# Tuning a minibinder against a RelE family toxin

The target was a RelE family toxin, the toxic component of a toxin-antitoxin system from Treponema primitia. Its binding site combined a largely hydrophobic patch of strands with the face of a helix near the C-terminus, bordered by charged residues.

Target sequence: MFVYAKKFDREWNALGLTAEDLRKLEDALLEHPTLGRMMEGTGGLRKVRWNLEGGGKSGGVRVLYIDMPTAQIICMIDLFPKNEKDNLTKDEKNKIKKVVKLIVEELGNEQTI

The binder was a 72-residue miniprotein that met this site with two helices.

Starting design: SLEAYRQKLEKTFEKILAIVKDNENYYKEMEAAAEEKAAKSGKAALELLELLAEIGEKVMNIMIEREAKRLQ

Modelled complex:
């Protein structure tokens, strides 16, 4: 199951990408959920470079996502066409890590007892 | 019970919202102090936290719906 932030959908459409293009990305992530490199200090955010149809170009998009294998959910968070430097401070990364862990470990865990 | 499970997940989501709000206050302080570099970094962090809160709400709703179906 895939879950999308509204910003991801807007950026996908703004780049002129189709539902078929998205299905190819979805299939790739279903086969290899760890395809994206984990962003250090974030508690589970992954970033993957996804090449657009048209082949071979170094361009394409970067997809920010979380894999939640216990819940069988992949969260599609953000999309940007250029490799943006990560300039977040340690405190900012710690806040992001806290939220990611709450999502993955507390919300995405089906155990409730 | 489903209601106990719902309340547990809603409590977790409130923790997520509290972190986002705290970061929003931090960003506003940096912007008001005209700290240009810190304001840019804080804006990027706030935007990401807001996206994660949106995702968290969707995940919470899915998990509550799954538990409701399991208990049928």
């Amino acid at each position: 199951m895939f879950v999308y932030a509204k910003k991801f959908d807007r950026e996908w459409n703004a780049l002129g990408l189709t539902a078929e293009d998205l299905r190819k990305l979805e299939d790739a992530l279903l086969e290899h959920p760890t395809l994206g490199r984990m962003m250090e200090g974030t508690g589970g955010l992954r970033k993957v470079r996804w090449n657009l149809e048209g082949g071979g170009k170094s361009g394409g998009v970067r997809v920010l996502y979380i894999d939640m294998p216990t819940a069988q959910i992949i969260c599609m968070i953000d999309l940007f066409p250029k490799n943006e430097k990560d300039n977040l401070t340690k405190d900012e990364k710690n806040k992001i890590k806290k939220v990611v862990k709450l999502i993955v470990e507390e919300l995405g865990n089906e155990q409730t007892i | 019970s489903l209601e106990a499970y719902r309340q547990k997940l809603e409590k977790t989501f409130e923790k997520i919202l509290a972190i986002v709000k705290d970061n929003e206050n931090y960003y506003k302080e940096m912007e008001a102090a005209a700290e240009e570099k810190a304001a840019k970094s804080g804006k990027a962090a706030l935007e990401l936290l807001e996206l994660l809160a949106e995702i968290g709400e969707k995940v919470m709703n899915i998990m509550i719906e799954r538990e409701a179906k399991r208990l049928q």

All structures and outcomes here were a model's predictions, and none was measured in a laboratory. Each step tested one swap against the parent, meaning the best design up to that point.

## Early helix 1 and the first half of helix 2

The first step, Y5R in binder helix 1, made binding less likely, by the model. The tyrosine had only grazed target N109 and E110, whereas arginine formed a hydrogen bond to the backbone of N109. That gain did not explain the decline, though the aromatic ring may have been useful within the binder.

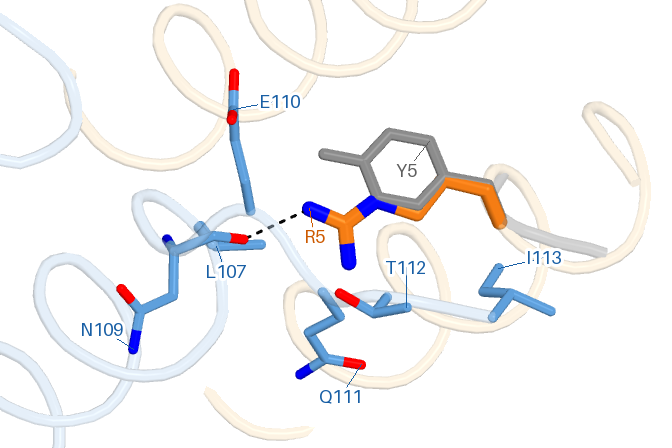
Y5R near target N109 and E110, with the old side chain in gray, the new one in orange and target residues in blue. Each close-up shows one of several predicted models, with close polar atoms joined by dashes; a bond that most other predictions lack is treated as absent in the text.

S41D, in helix 2, left the predicted chance of binding about the same. Serine had hydrogen-bonded to target E92 and the backbone of target N87. Aspartate merely brushed E92, and binder G42 lost its backbone hydrogen bond to that residue too. Placing one acid beside another might have been expected to hurt, so the contacts did not account for this tolerance.

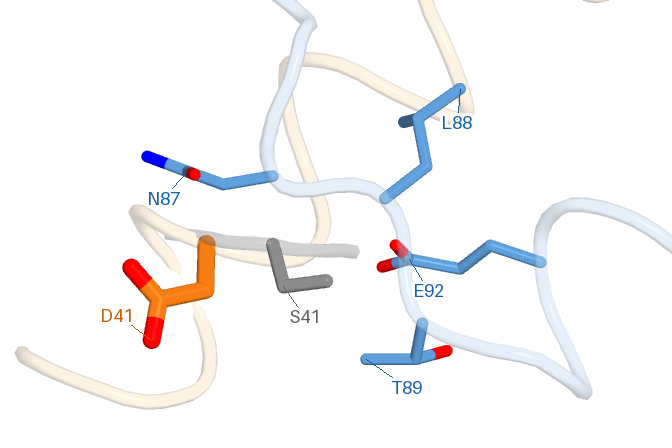
S41D beside target N87, L88, T89 and E92.

With Y5F, the model saw no real change. Phenylalanine kept the ring and rested against target E110, which tyrosine had hardly reached. The hydroxyl group appeared dispensable.

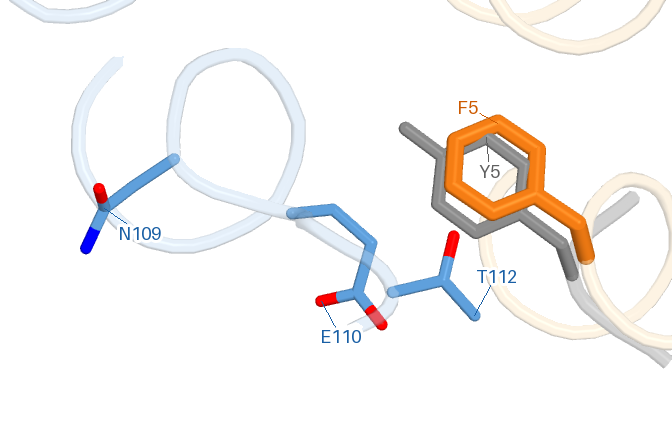
Y5F near target N109, E110 and T112.

L51M in helix 2 was also neutral in the prediction. Methionine lay against target K7, I77 and D78, as leucine had, while binder I62 picked up target I73. Either flexible, nonpolar side chain seemed to suit this partly charged spot.

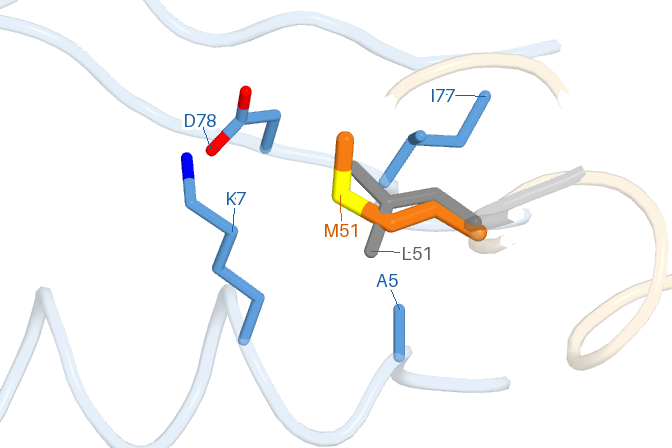
L51M with target A5, K7, I77 and D78.

L9I in helix 1 gave a design the model judged less likely to bind. Both side chains touched target L107, but after the swap binder V59 and M60 no longer did. Isoleucine branches closer to the backbone and may, in this parent, have disturbed how the two helices met around L107.

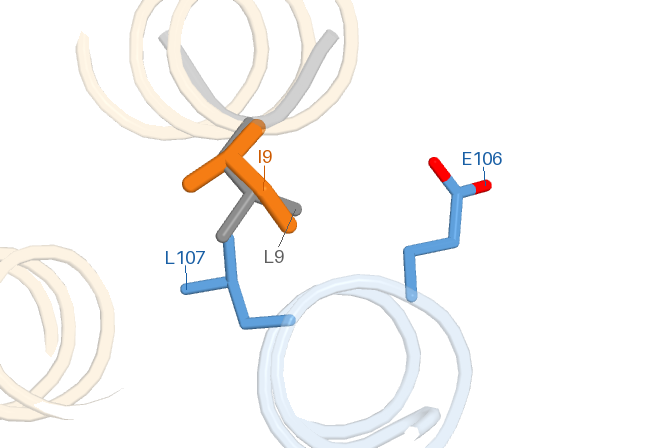
L9I next to target E106 and L107.

## Binder position 13 and the length of helix 2

F13W in helix 1 made the design more likely to bind, by the model, and became the new parent. Phenylalanine had only skimmed target L107, and tryptophan had no consistent contact with the target. Binder S41 also lost its hydrogen bond to the backbone of target N87. The contacts offered no explanation for the gain, although the larger ring might have improved packing inside the binder.

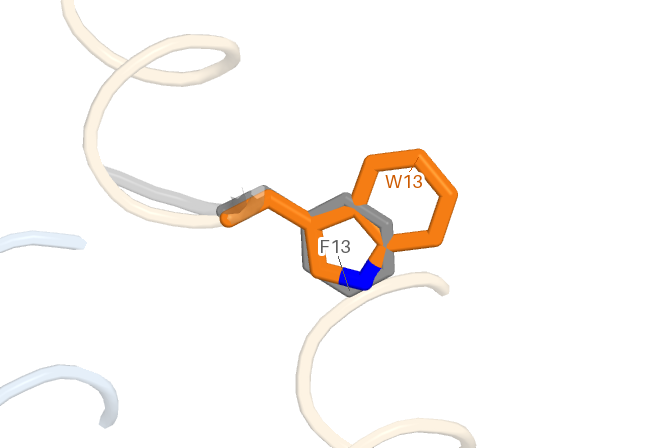
F13W, with no target residue near enough to be drawn.

E54D in helix 2 had little effect on predicted binding. The shorter acid kept the packing against target K6 and the hydrogen bond to its backbone, but let go of target A5. Binder L51 took up A5 and released target K7, so the contacts were mostly redistributed.

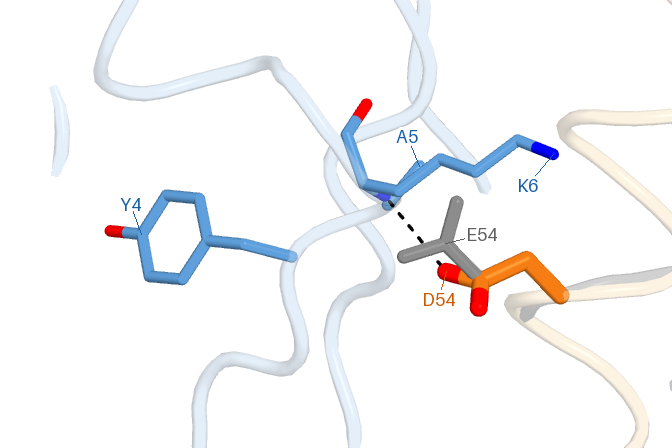
E54D alongside target Y4, A5 and K6.

After S41A, the model found binding far less likely. Serine's hydrogen bond to target E92 gave way to a faint touch, and binder I19 lost contact with target K95. Since aspartate had given up that bond harmlessly in the earlier parent, the bond alone was an incomplete explanation. The position may have needed a polar side chain, which both serine and aspartate supplied.

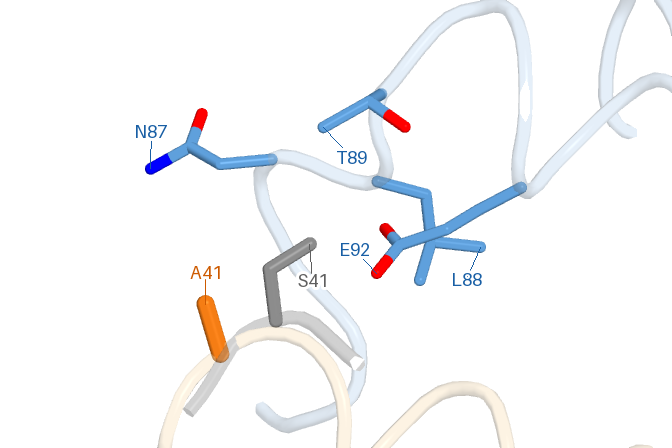
S41A beside target N87, L88, T89 and E92.

K58A, further along helix 2, lowered the modelled likelihood of binding. Lysine had lain against target V3 and hydrogen-bonded to the backbone of target Y4, while alanine scarcely reached V3. Binder I19 and M63 also lost target K95 and G108, respectively. Lysine's long hydrocarbon stem and polar tip probably served this strand in a way a methyl group could not.

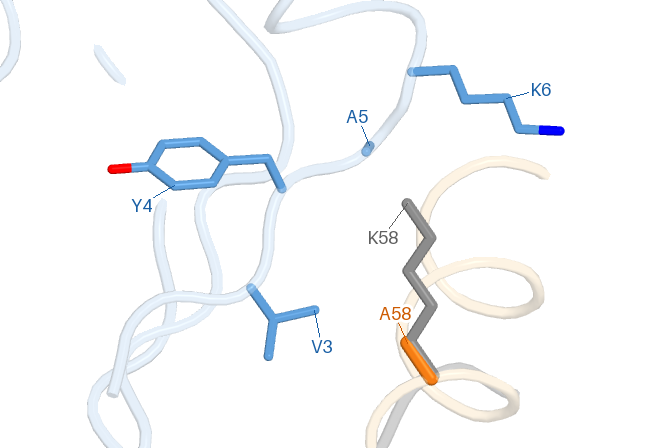
K58A facing target V3, Y4, A5 and K6.

L52F, in the middle of helix 2, came out about level with the parent in the model. Leucine had sat against target I77, V99, V100 and I103. Phenylalanine gave up I103 but added target L45, I66 and I96, while binder L49 lost target K95 and binder M63 lost target G108. The hydrophobic pocket apparently had room for a ring without rewarding it.

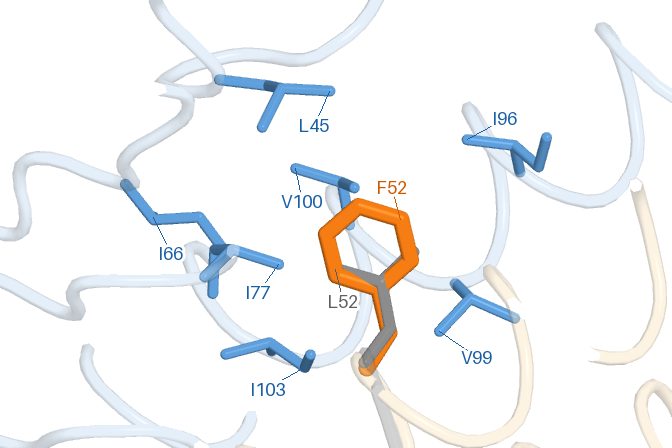
L52F among target L45, I66, I77, I96, V99, V100 and I103.

Binding became less likely, by the model, with R66S near the end of helix 2. Arginine had reached across to hydrogen-bond with the backbone of target A71, and serine made no lasting contact. The shorter side chain probably could not span the gap.

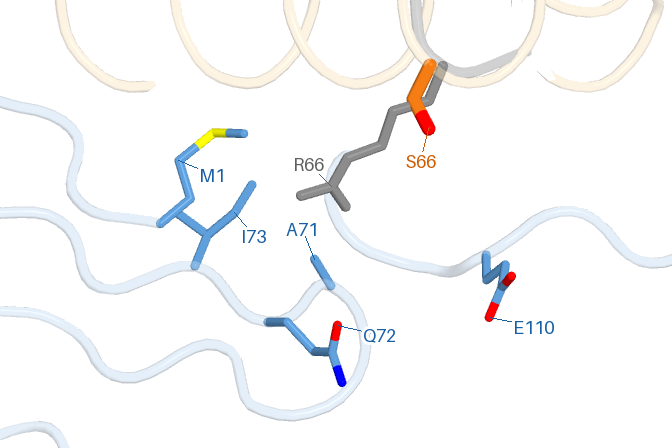
R66S near target M1, A71, Q72, I73 and E110.

I55L in helix 2 made no clear difference to the prediction. Leucine retained isoleucine's contacts with target V3, A5 and C75 and added Y4 and I77, while binder V59 gained target I73. Both isomers seemed to cover this nonpolar strand surface adequately.

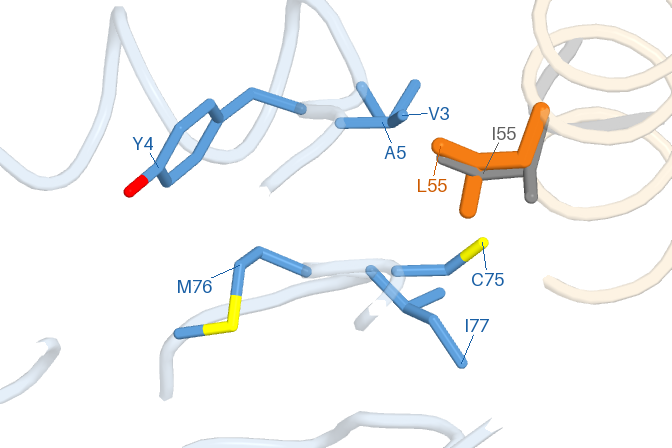
I55L over target V3, Y4, A5, C75, M76 and I77.

## The target's C-terminal helix and the strand edge

N23Q in helix 1 raised the predicted likelihood of binding and was carried forward, so the parent now held F13W+N23Q. Asparagine and glutamine both packed against target K95 and hydrogen-bonded to it. Glutamine's extra methylene may have allowed a more comfortable geometry, but the contacts themselves showed no difference.

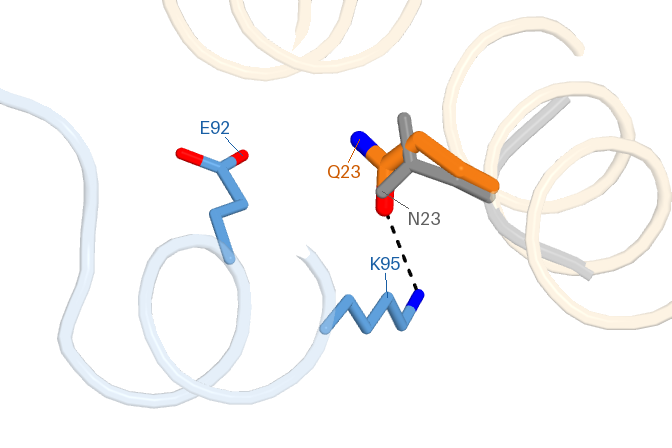
N23Q with target E92 and K95.

On this parent, L9I left the design about as likely to bind, by the model. Isoleucine again kept target L107. This time binder V59 and M60 lost nothing, although binder L52 lost target I103. The cost of the swap therefore seemed to depend on the surrounding design.

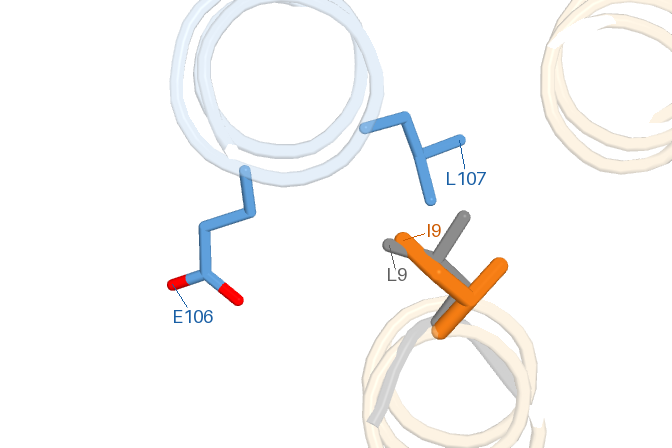
L9I next to target E106 and L107.

A repeat of E54D again produced no appreciable predicted change. Aspartate held on to target K6 and its backbone, while target A5 passed to binder L51 and binder I55 gained target I103. Either acid was evidently long enough to reach K6.

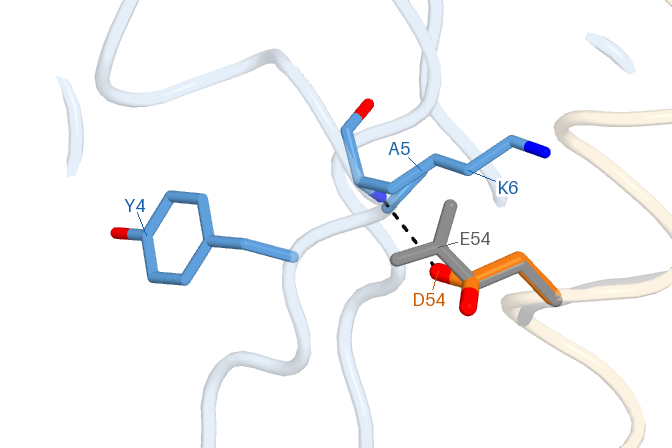
E54D alongside target Y4, A5 and K6.

Y5F, tried on the same parent, neither helped nor hurt in the model. Neither ring made a stable contact with the target here, which fitted the idea that the hydroxyl added little.

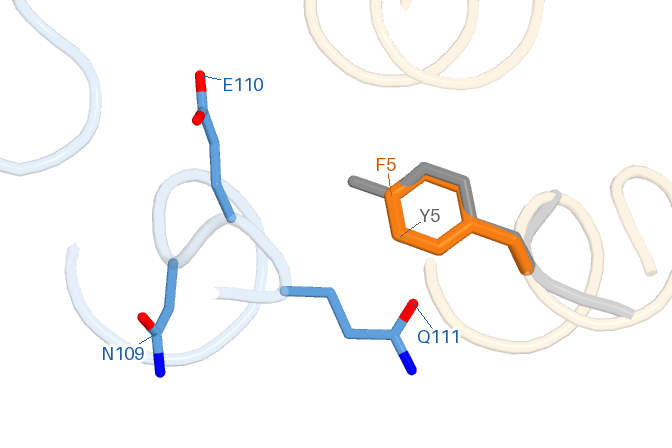
Y5F near target N109, E110 and Q111.

A45F in helix 2 made the design far less likely to bind, by the model. Alanine had nestled against target E92, and phenylalanine spread onto target L88, K95 and I96 as well. Binder Y27 gained a hydrogen bond to E92, and binder E47 met target K7. However, K95 lost its packing with binder I19, its salt bridge with binder D22 and its hydrogen bond with binder Q23. The bulky ring probably pushed this lysine away from helix 1, at a cost the new contacts did not repay.

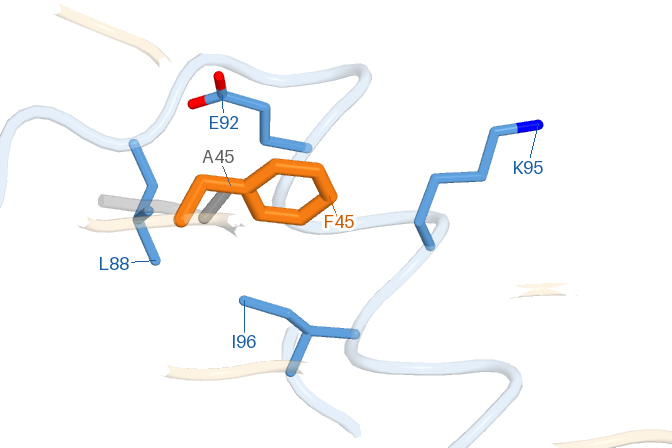
A45F against target L88, E92, K95 and I96.

I16L in helix 1 left predicted binding essentially unchanged. Leucine kept target V99 and traded target L102 for I103, apparently an even exchange along a hydrophobic helix face.

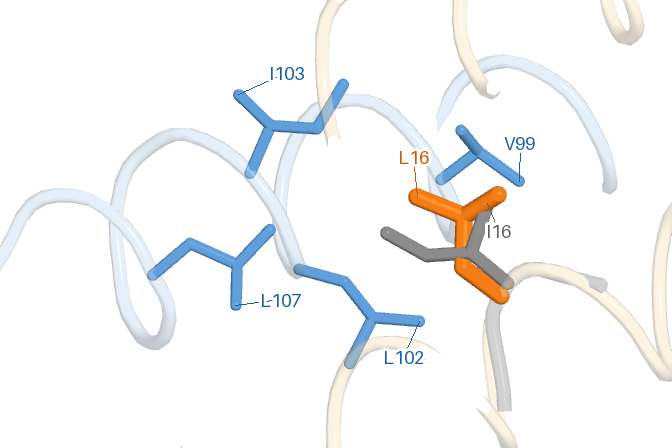
I16L with target V99, L102, I103 and L107.

## The whole interface

The best design was F13W+N23Q. The model rated it far more likely to bind than the starting design and was confident in its predicted interface.

Final design: SLEAYRQKLEKTWEKILAIVKDQENYYKEMEAAAEEKAAKSGKAALELLELLAEIGEKVMNIMIEREAKRLQ

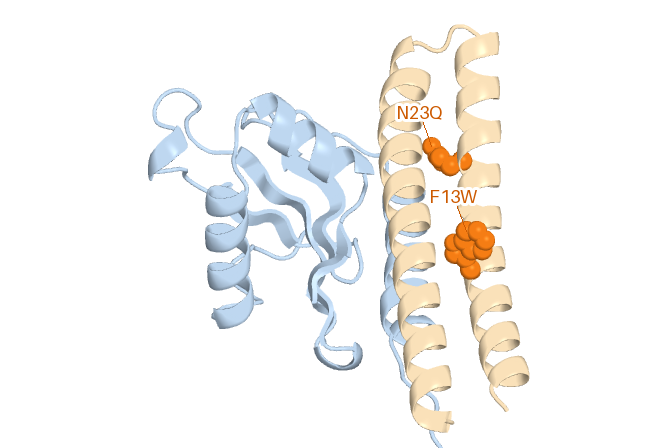
The final complex, with the target in pale blue, the binder in pale orange and the changed side chains as orange spheres.

The predictions favored a hydrophobic center. Binder I16, I19, L48, L49 and L52 covered the target helix from I96 to I103, binder L51 and I55 lay on the strands, and binder L9, V59 and M60 gathered around target L107. Other nonpolar side chains were tolerated at binder positions 16, 51, 52 and 55 without benefit, while leucine was the safer choice at 9. Tryptophan was preferred at 13 and an aromatic ring at 5, though neither gripped the target in the final design.

At the rim, the model favored polar side chains with suitable reach. Binder D22 and Q23 held target K95, binder S41 bonded to target E92, and binder T12 and K15 engaged target E106, although positions 12, 15 and 22 were never varied. Either acid served at binder position 54, while the long K58 and R66 reached the target backbone at Y4 and A71.

The predictions argued against arginine at binder position 5 and against trimming K58 or R66. Most strongly, they disfavored replacing the polar side chain at 41 with alanine, or putting a bulky ring at 45, where a small residue seemed to leave room for the contacts around target K95.